The target is the p13-like protein from Megavirus.

Target sequence: MVNYAYITVMYGNNVYLSGALVLGYTLFKSKTPHDRVVLVTPDVSETYKSYLRDIYTHVIDIDYVKVSSNIFLEQDTRFRDVFTKLSCLSQVQYDKIILLDLDMIISKNIDHLFKLSAPAACLKKNHISYGKKYLVI

Starting binder: HLSYEEVRRRFRALRRRLRAIRRRARRMVAEGGDEEEEREVGRGLVRAAASLGELEEARLRLSAEEAEALRRDSAETLRDLNEAIAAVEPN

Computed backbone of the complex, before any changes:
Amino acid sequence: MVNYAYITVMYGNNVYLSGALVLGYTLFKSKTPHDRVVLVTPDVSETYKSYLRDIYTHVIDIDYVKVSSNIFLEQDTRFRDVFTKLSCLSQVQYDKIILLDLDMIISKNIDHLFKLSAPAACLKKNHISYGKKYLVI
Amino acid sequence: HLSYEEVRRRFRALRRRLRAIRRRARRMVAEGGDEEEEREVGRGLVRAAASLGELEEARLRLSAEEAEALRRDSAETLRDLNEAIAAVEPN
Repeated sequence: MVNYAYITVMYGNNVYLSGALVLGYTLFKSKTPHDRVVLVTPDVSETYKSYLRDIYTHVIDIDYVKVSSNIFLEQDTRFRDVFTKLSCLSQVQYDKIILLDLDMIISKNIDHLFKLSAPAACLKKNHISYGKKYLVI
Repeated sequence: HLSYEEVRRRFRALRRRLRAIRRRARRMVAEGGDEEEEREVGRGLVRAAASLGELEEARLRLSAEEAEALRRDSAETLRDLNEAIAAVEPN
């Protein structure tokens, strides 16, 4: 059995919840049979997680990656990108993952992207999403 | 498919819904709402996010010129959603 998932990461307790809800809904509406997963850092409240559970197949708690210095993880874009990828790779129950940025919407079914050989990325706007990139892992 | 004017009207209506939800959330926090009211506010927020997703899809089906003309309406609606969500946990 091959298990695929769309994954997004809610990094921190800021305004990202709106993006996660909108993305998750458009992904649900695309009628994908694959898991729709949001990974949440420890500072995401149970209230916010309850909203996410209405839309996503799974809401999975993850820990921050510990570093040996006083780095502000929530504000460092380079570290956030690495953290996101590592958190997705730790989800070993999935054979392939499509990582979606929170500011995307899914205007139509994109399951065909699972046919791409990993790794693959889209770094520019296209007709299936508005905004940023996705990454096949 | 919805016309430009219909999409614009629905963005404006959604913004009114979101401002009402924000006011209700603020009152709930200030006055200590019960579990039923908390659940109703949460459902309202999730439904509003779904409506925003529907409207973004509708906007992107318009001509490029029309879709761009609604970019501000879309951004302001998202801002209103952010503010309504924040009102549930005002930290």

Every binding verdict here rests on predicted structures, so contacts and outcomes alike are computed rather than measured.

## Candidate 1: G42I/V88F

Problem: Is the G42I/V88F binder stronger or weaker than the reference, the best design so far (here, the starting binder)?

Solution: Far weaker, by prediction. G42 in binder helix 2 and V88 in helix 3 both graze target Y51. The mutant sits differently, with both new side chains against target L89. Added bulk may prevent the original fit, though neither mutation is tested alone.

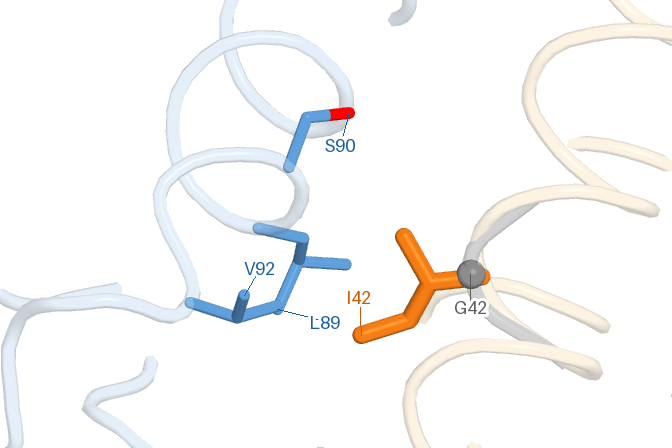
G42I near target L89, S90 and V92, with the old binder overlaid on the new pose (old side chain gray, new orange, target blue). Throughout, dashed lines are the polar contacts of just the one model drawn; the text goes by what most predictions agree on, which may be fewer bonds.

## Candidate 2: L78F

Problem: What happens to binding when the binder carries L78F?

Solution: It is predicted to improve. L78, in helix 3, only brushes target S18, whereas phenylalanine rests against target V22, plausibly burying more nonpolar surface. Binder I85 also gains a backbone hydrogen bond to target Y48. This candidate becomes the reference.

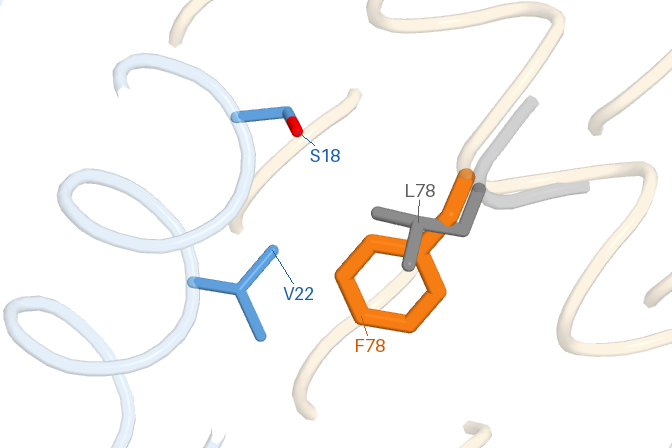
L78F with target S18 and V22.

## Candidate 3: A64P

Problem: If A64P were made, would you expect a stronger or weaker binder?

Solution: Neither; predicted binding is comparable. Neither residue makes lasting contact with the target from this helix 3 position, although binder V46 newly meets target D54. The reference keeps A64.

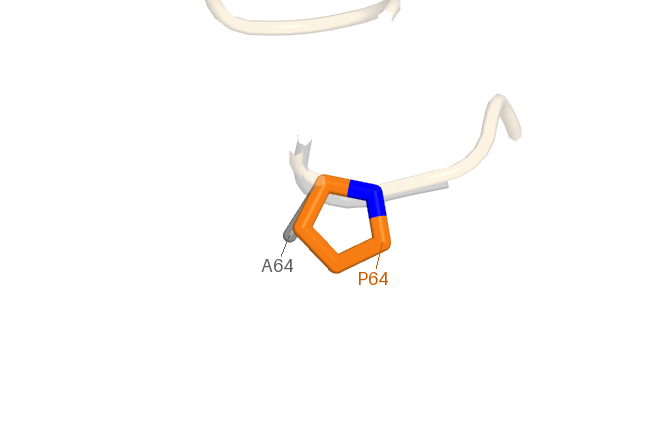
A64P, with no target residue close enough to draw.

## Candidate 4: N82S/E89F

Problem: Is the N82S/E89F variant stronger or weaker than the reference?

Solution: Much weaker in the model, with no reliable placement on the target. Binder N82, in helix 3, normally hydrogen-bonds to target S18, and the loop residue E89 to target S45 and T47. Serine has less reach, and phenylalanine's ring cannot replace those bonds. Either could be responsible.

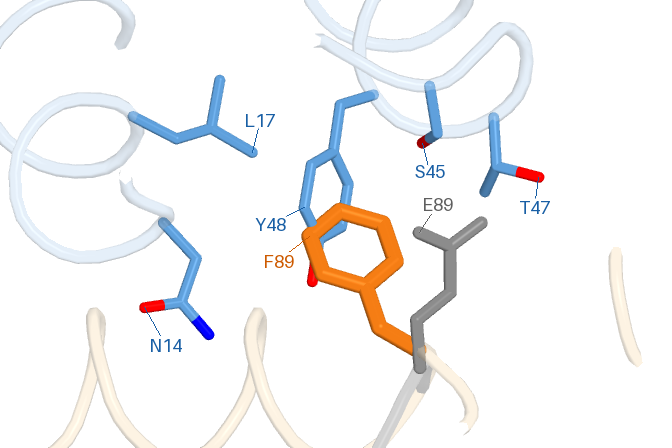
E89F, overlaid on the earlier pose, near target S45, T47 and Y48.

## Candidate 5: L81W

Problem: What does L81W do to binding?

Solution: Predicted binding deteriorates sharply. L81, in helix 3, lies against target S18, and with tryptophan the binder finds no dependable position. The large double ring probably lacks room.

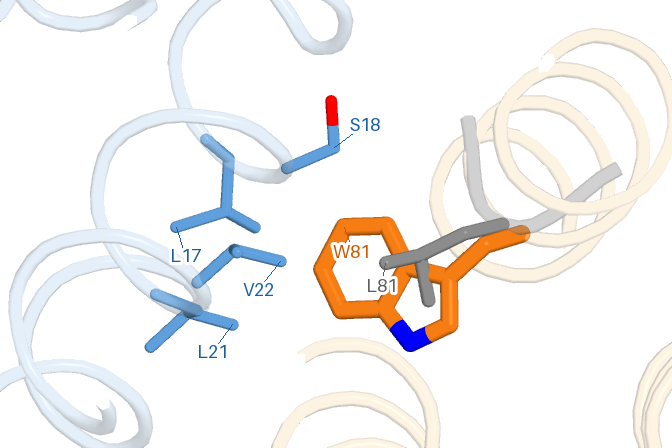
L81W with target L17, S18, L21 and V22.

## Candidate 6: I85Y

Problem: With I85Y, would you call the binder stronger or weaker?

Solution: Far weaker, as computed. I85, in helix 3, nestles among target L17, S18 and Y48. Tyrosine keeps these neighbours and adds target L21 and Y51, so the contacts alone do not explain the drop. Perhaps the ring crowds the site or buries its hydroxyl unfavorably.

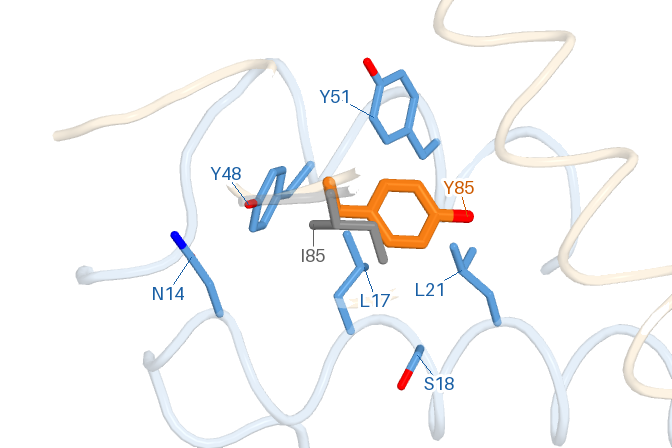
I85Y with target L17, S18, L21, Y48 and Y51.

## Candidate 7: L81S

Problem: Is the L81S variant stronger or weaker than the reference?

Solution: Neither; it is predicted to be about on par. Serine trades leucine's packing against target S18 for a hydrogen bond to it. Binder N82 gains a bond to that residue's backbone, while binder E89 loses its bond to target T47. Taken with L81W, this suggests that size matters more than polarity here. L81 stays.

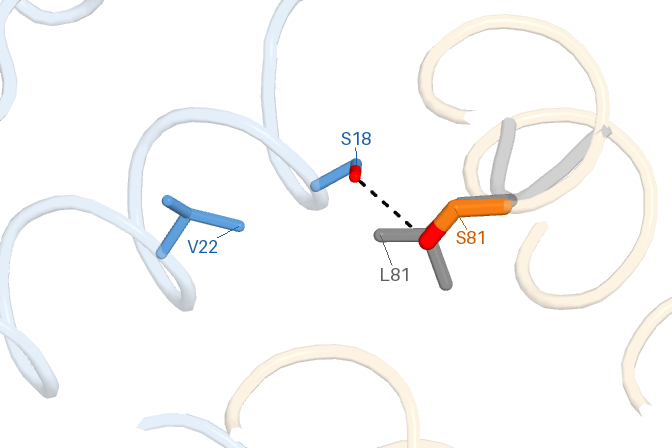
L81S with target S18 and V22.

## Candidate 8: A86M

Problem: What happens to binding with A86M?

Solution: It is expected to stay level. A86, in helix 3, skims target N14 and Y48, and methionine only skims Y48. The longer side chain apparently finds nothing to fill, and it is not kept.

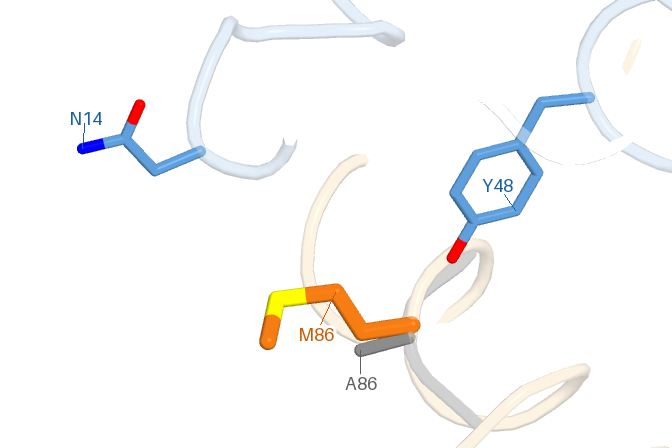
A86M with target N14 and Y48.

## Candidate 9: V46W/A50M

Problem: Would V46W/A50M make a stronger or weaker binder?

Solution: A much weaker one, by prediction, with no trustworthy bound arrangement. In helix 2, V46 fits against target Y51 and I55, and A50 against target Y25. Enlarging both may hold the helix off the surface, but their effects cannot be separated.

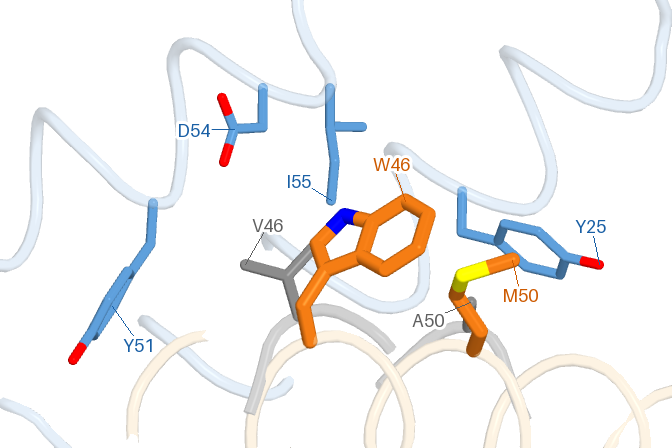
V46W/A50M with target Y25, Y51, D54 and I55.

## Candidate 10: F78H

Problem: Does the F78H variant bind more strongly or more weakly than the reference?

Solution: About equally, in the model. Histidine retains the contact with target V22 and adds a hydrogen bond to target S18, while the bonds from binder I85 to target Y48 and binder E89 to target T47 disappear. Both rings reach V22, which may be what leucine lacks. F78 stays.

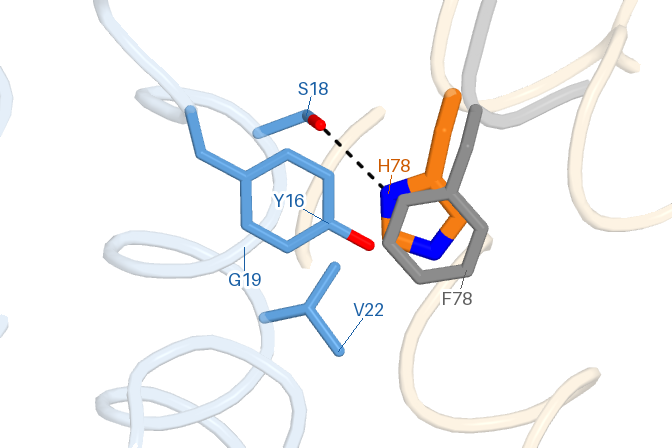
F78H with target S18 and V22.

## Candidate 11: E57L/N82D

Problem: What happens to binding when the binder carries E57L/N82D?

Solution: The prediction is that it improves. E57, in helix 2, touches target T26 and S107 and forms a salt bridge with target K29. Leucine gives up the bridge but lies against all of them, plausibly using lysine's nonpolar stem. D82 preserves the hydrogen bond to target S18 while losing contact with target V15. Neither mutation can claim the gain alone, and both enter the new reference.

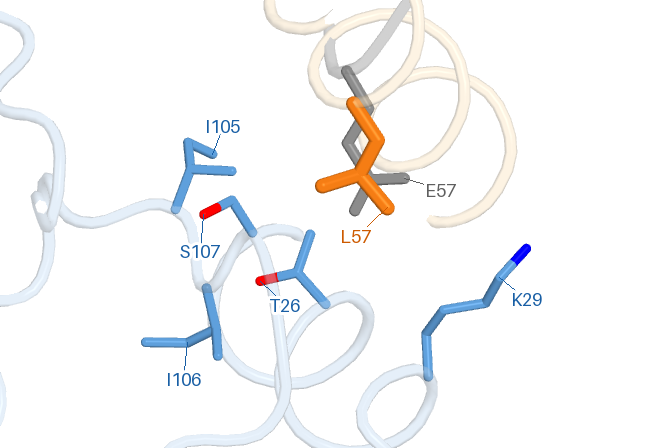
E57L with target T26, K29 and S107.

## Candidate 12: E54V/R72Q

Problem: If E54V/R72Q were made, would you expect a stronger or weaker binder?

Solution: Far weaker, as modelled. E54, in helix 2, hydrogen-bonds to target Y25 and forms a salt bridge with target K29. Valine can do neither and hardly reaches them. The binder shifts, and its L60 leaves target I105. Position 72, in helix 3, makes no persistent contact either way, so E54V is the likelier cause, though it is not isolated.

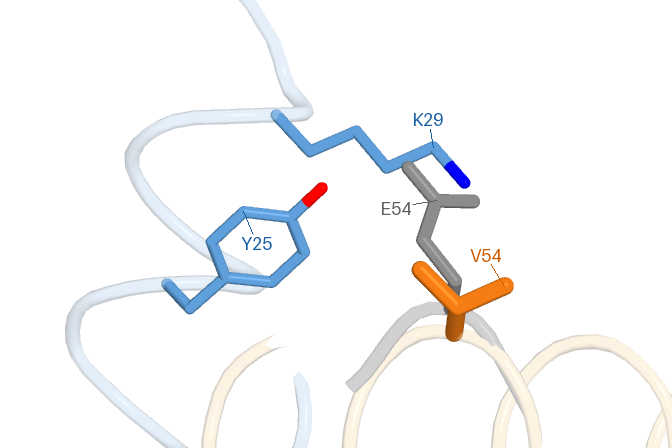
E54V with target Y25 and K29.

## Candidate 13: A50E

Problem: Is the A50E variant stronger or weaker than the reference?

Solution: Neither, by prediction. Glutamate leans on target Y25 as alanine does, with some packing lost elsewhere, including binder E54 against target K29. Position 50 thus accepts a longer side chain, which hints that tryptophan is the greater difficulty in V46W/A50M. A50 stays.

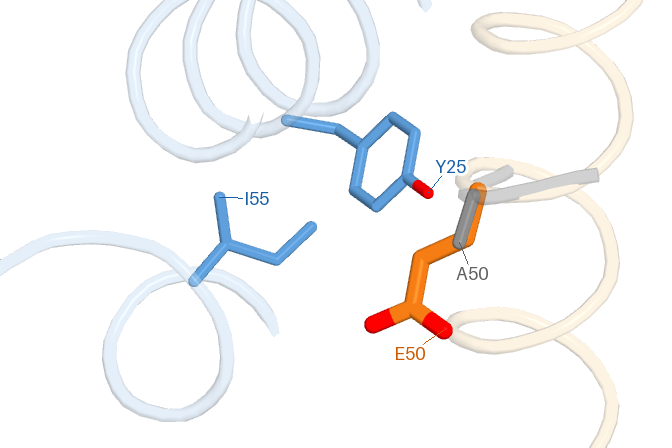
A50E with target Y25 and I55.

## Candidate 14: R71K

Problem: How does binding respond to R71K?

Solution: Computed binding stays level. The mutation preserves the positive charge at a helix 3 position where neither residue consistently engages the target. The reference is unchanged.

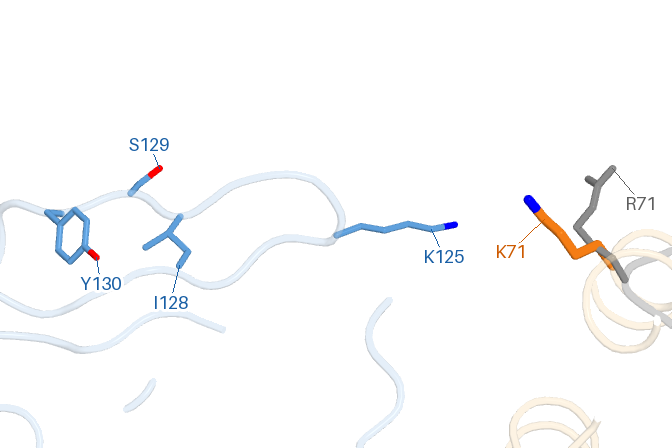
R71K near target K125, I128, S129 and Y130.

## Candidate 15: E56D/E89Y

Problem: Would you call the E56D/E89Y binder stronger or weaker?

Solution: Much weaker in the prediction, which cannot place it with confidence. E56, in helix 2, normally rests against target I105, and aspartate is shorter. Tyrosine removes the carboxylate that bonds to target S45 and T47. A ring at binder position 89 has now accompanied a steep drop twice, implicating that site, though always alongside another mutation.

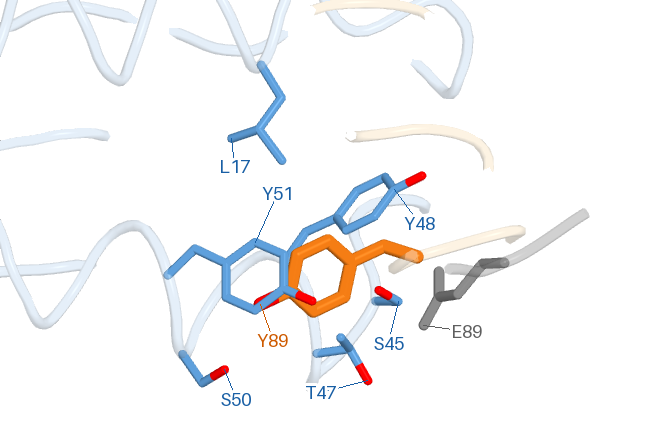
E89Y, overlaid on the earlier pose, near target S45, T47 and Y48.

## Candidate 16: E56L

Problem: Is the E56L variant stronger or weaker than the reference?

Solution: Neither; it is expected to be on par. Leucine keeps the contact with target I105 and adds target Y130, which binder F78 now touches too. The charge at position 56 seems dispensable, but the extra packing brings no clear gain, so E56 stays.

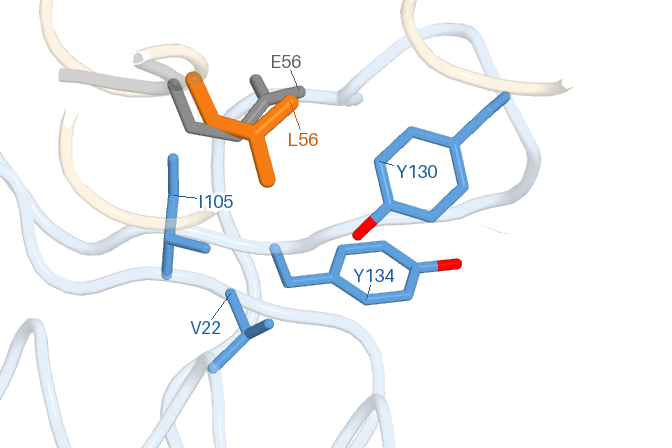
E56L with target I105 and Y130.

## What the target wants

The best design is candidate 11, which carries E57L/L78F/N82D and is predicted to bind far better than the starting binder.

Final binder: HLSYEEVRRRFRALRRRLRAIRRRARRMVAEGGDEEEEREVGRGLVRAAASLGELELARLRLSAEEAEALRRDSAETFRDLDEAIAAVEPN

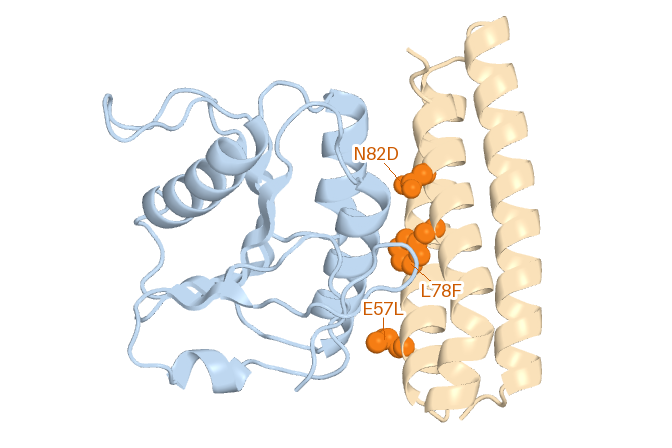
The final complex, with the target pale blue, the binder pale orange and the mutated side chains as orange spheres.

Along binder helix 2, the predictions favor compact nonpolar residues: L45 and V46 against target Y51, A49 against target L21, and L52 against target V22. Of these, only V46 is varied, and only in a pair. E54 appears to need its carboxylate for target Y25 and K29, while leucine suits position 57, at least alongside D82. Positions 56 and 60 cover target I105.

Along helix 3, they favor a ring at 78 to reach target V22, leucine or serine at 81, a hydrogen-bonding partner for target S18 at 82, and isoleucine at 85 among target L17, S18 and Y48. In the following loop, they favor keeping E89 for target S45 and T47.

They disfavor tryptophan at binder position 81 and tyrosine at 85. Less certainly, because the evidence comes from paired mutations, they also disfavor added bulk at 42, 46 or 88 and the loss of glutamate at 54 or 89.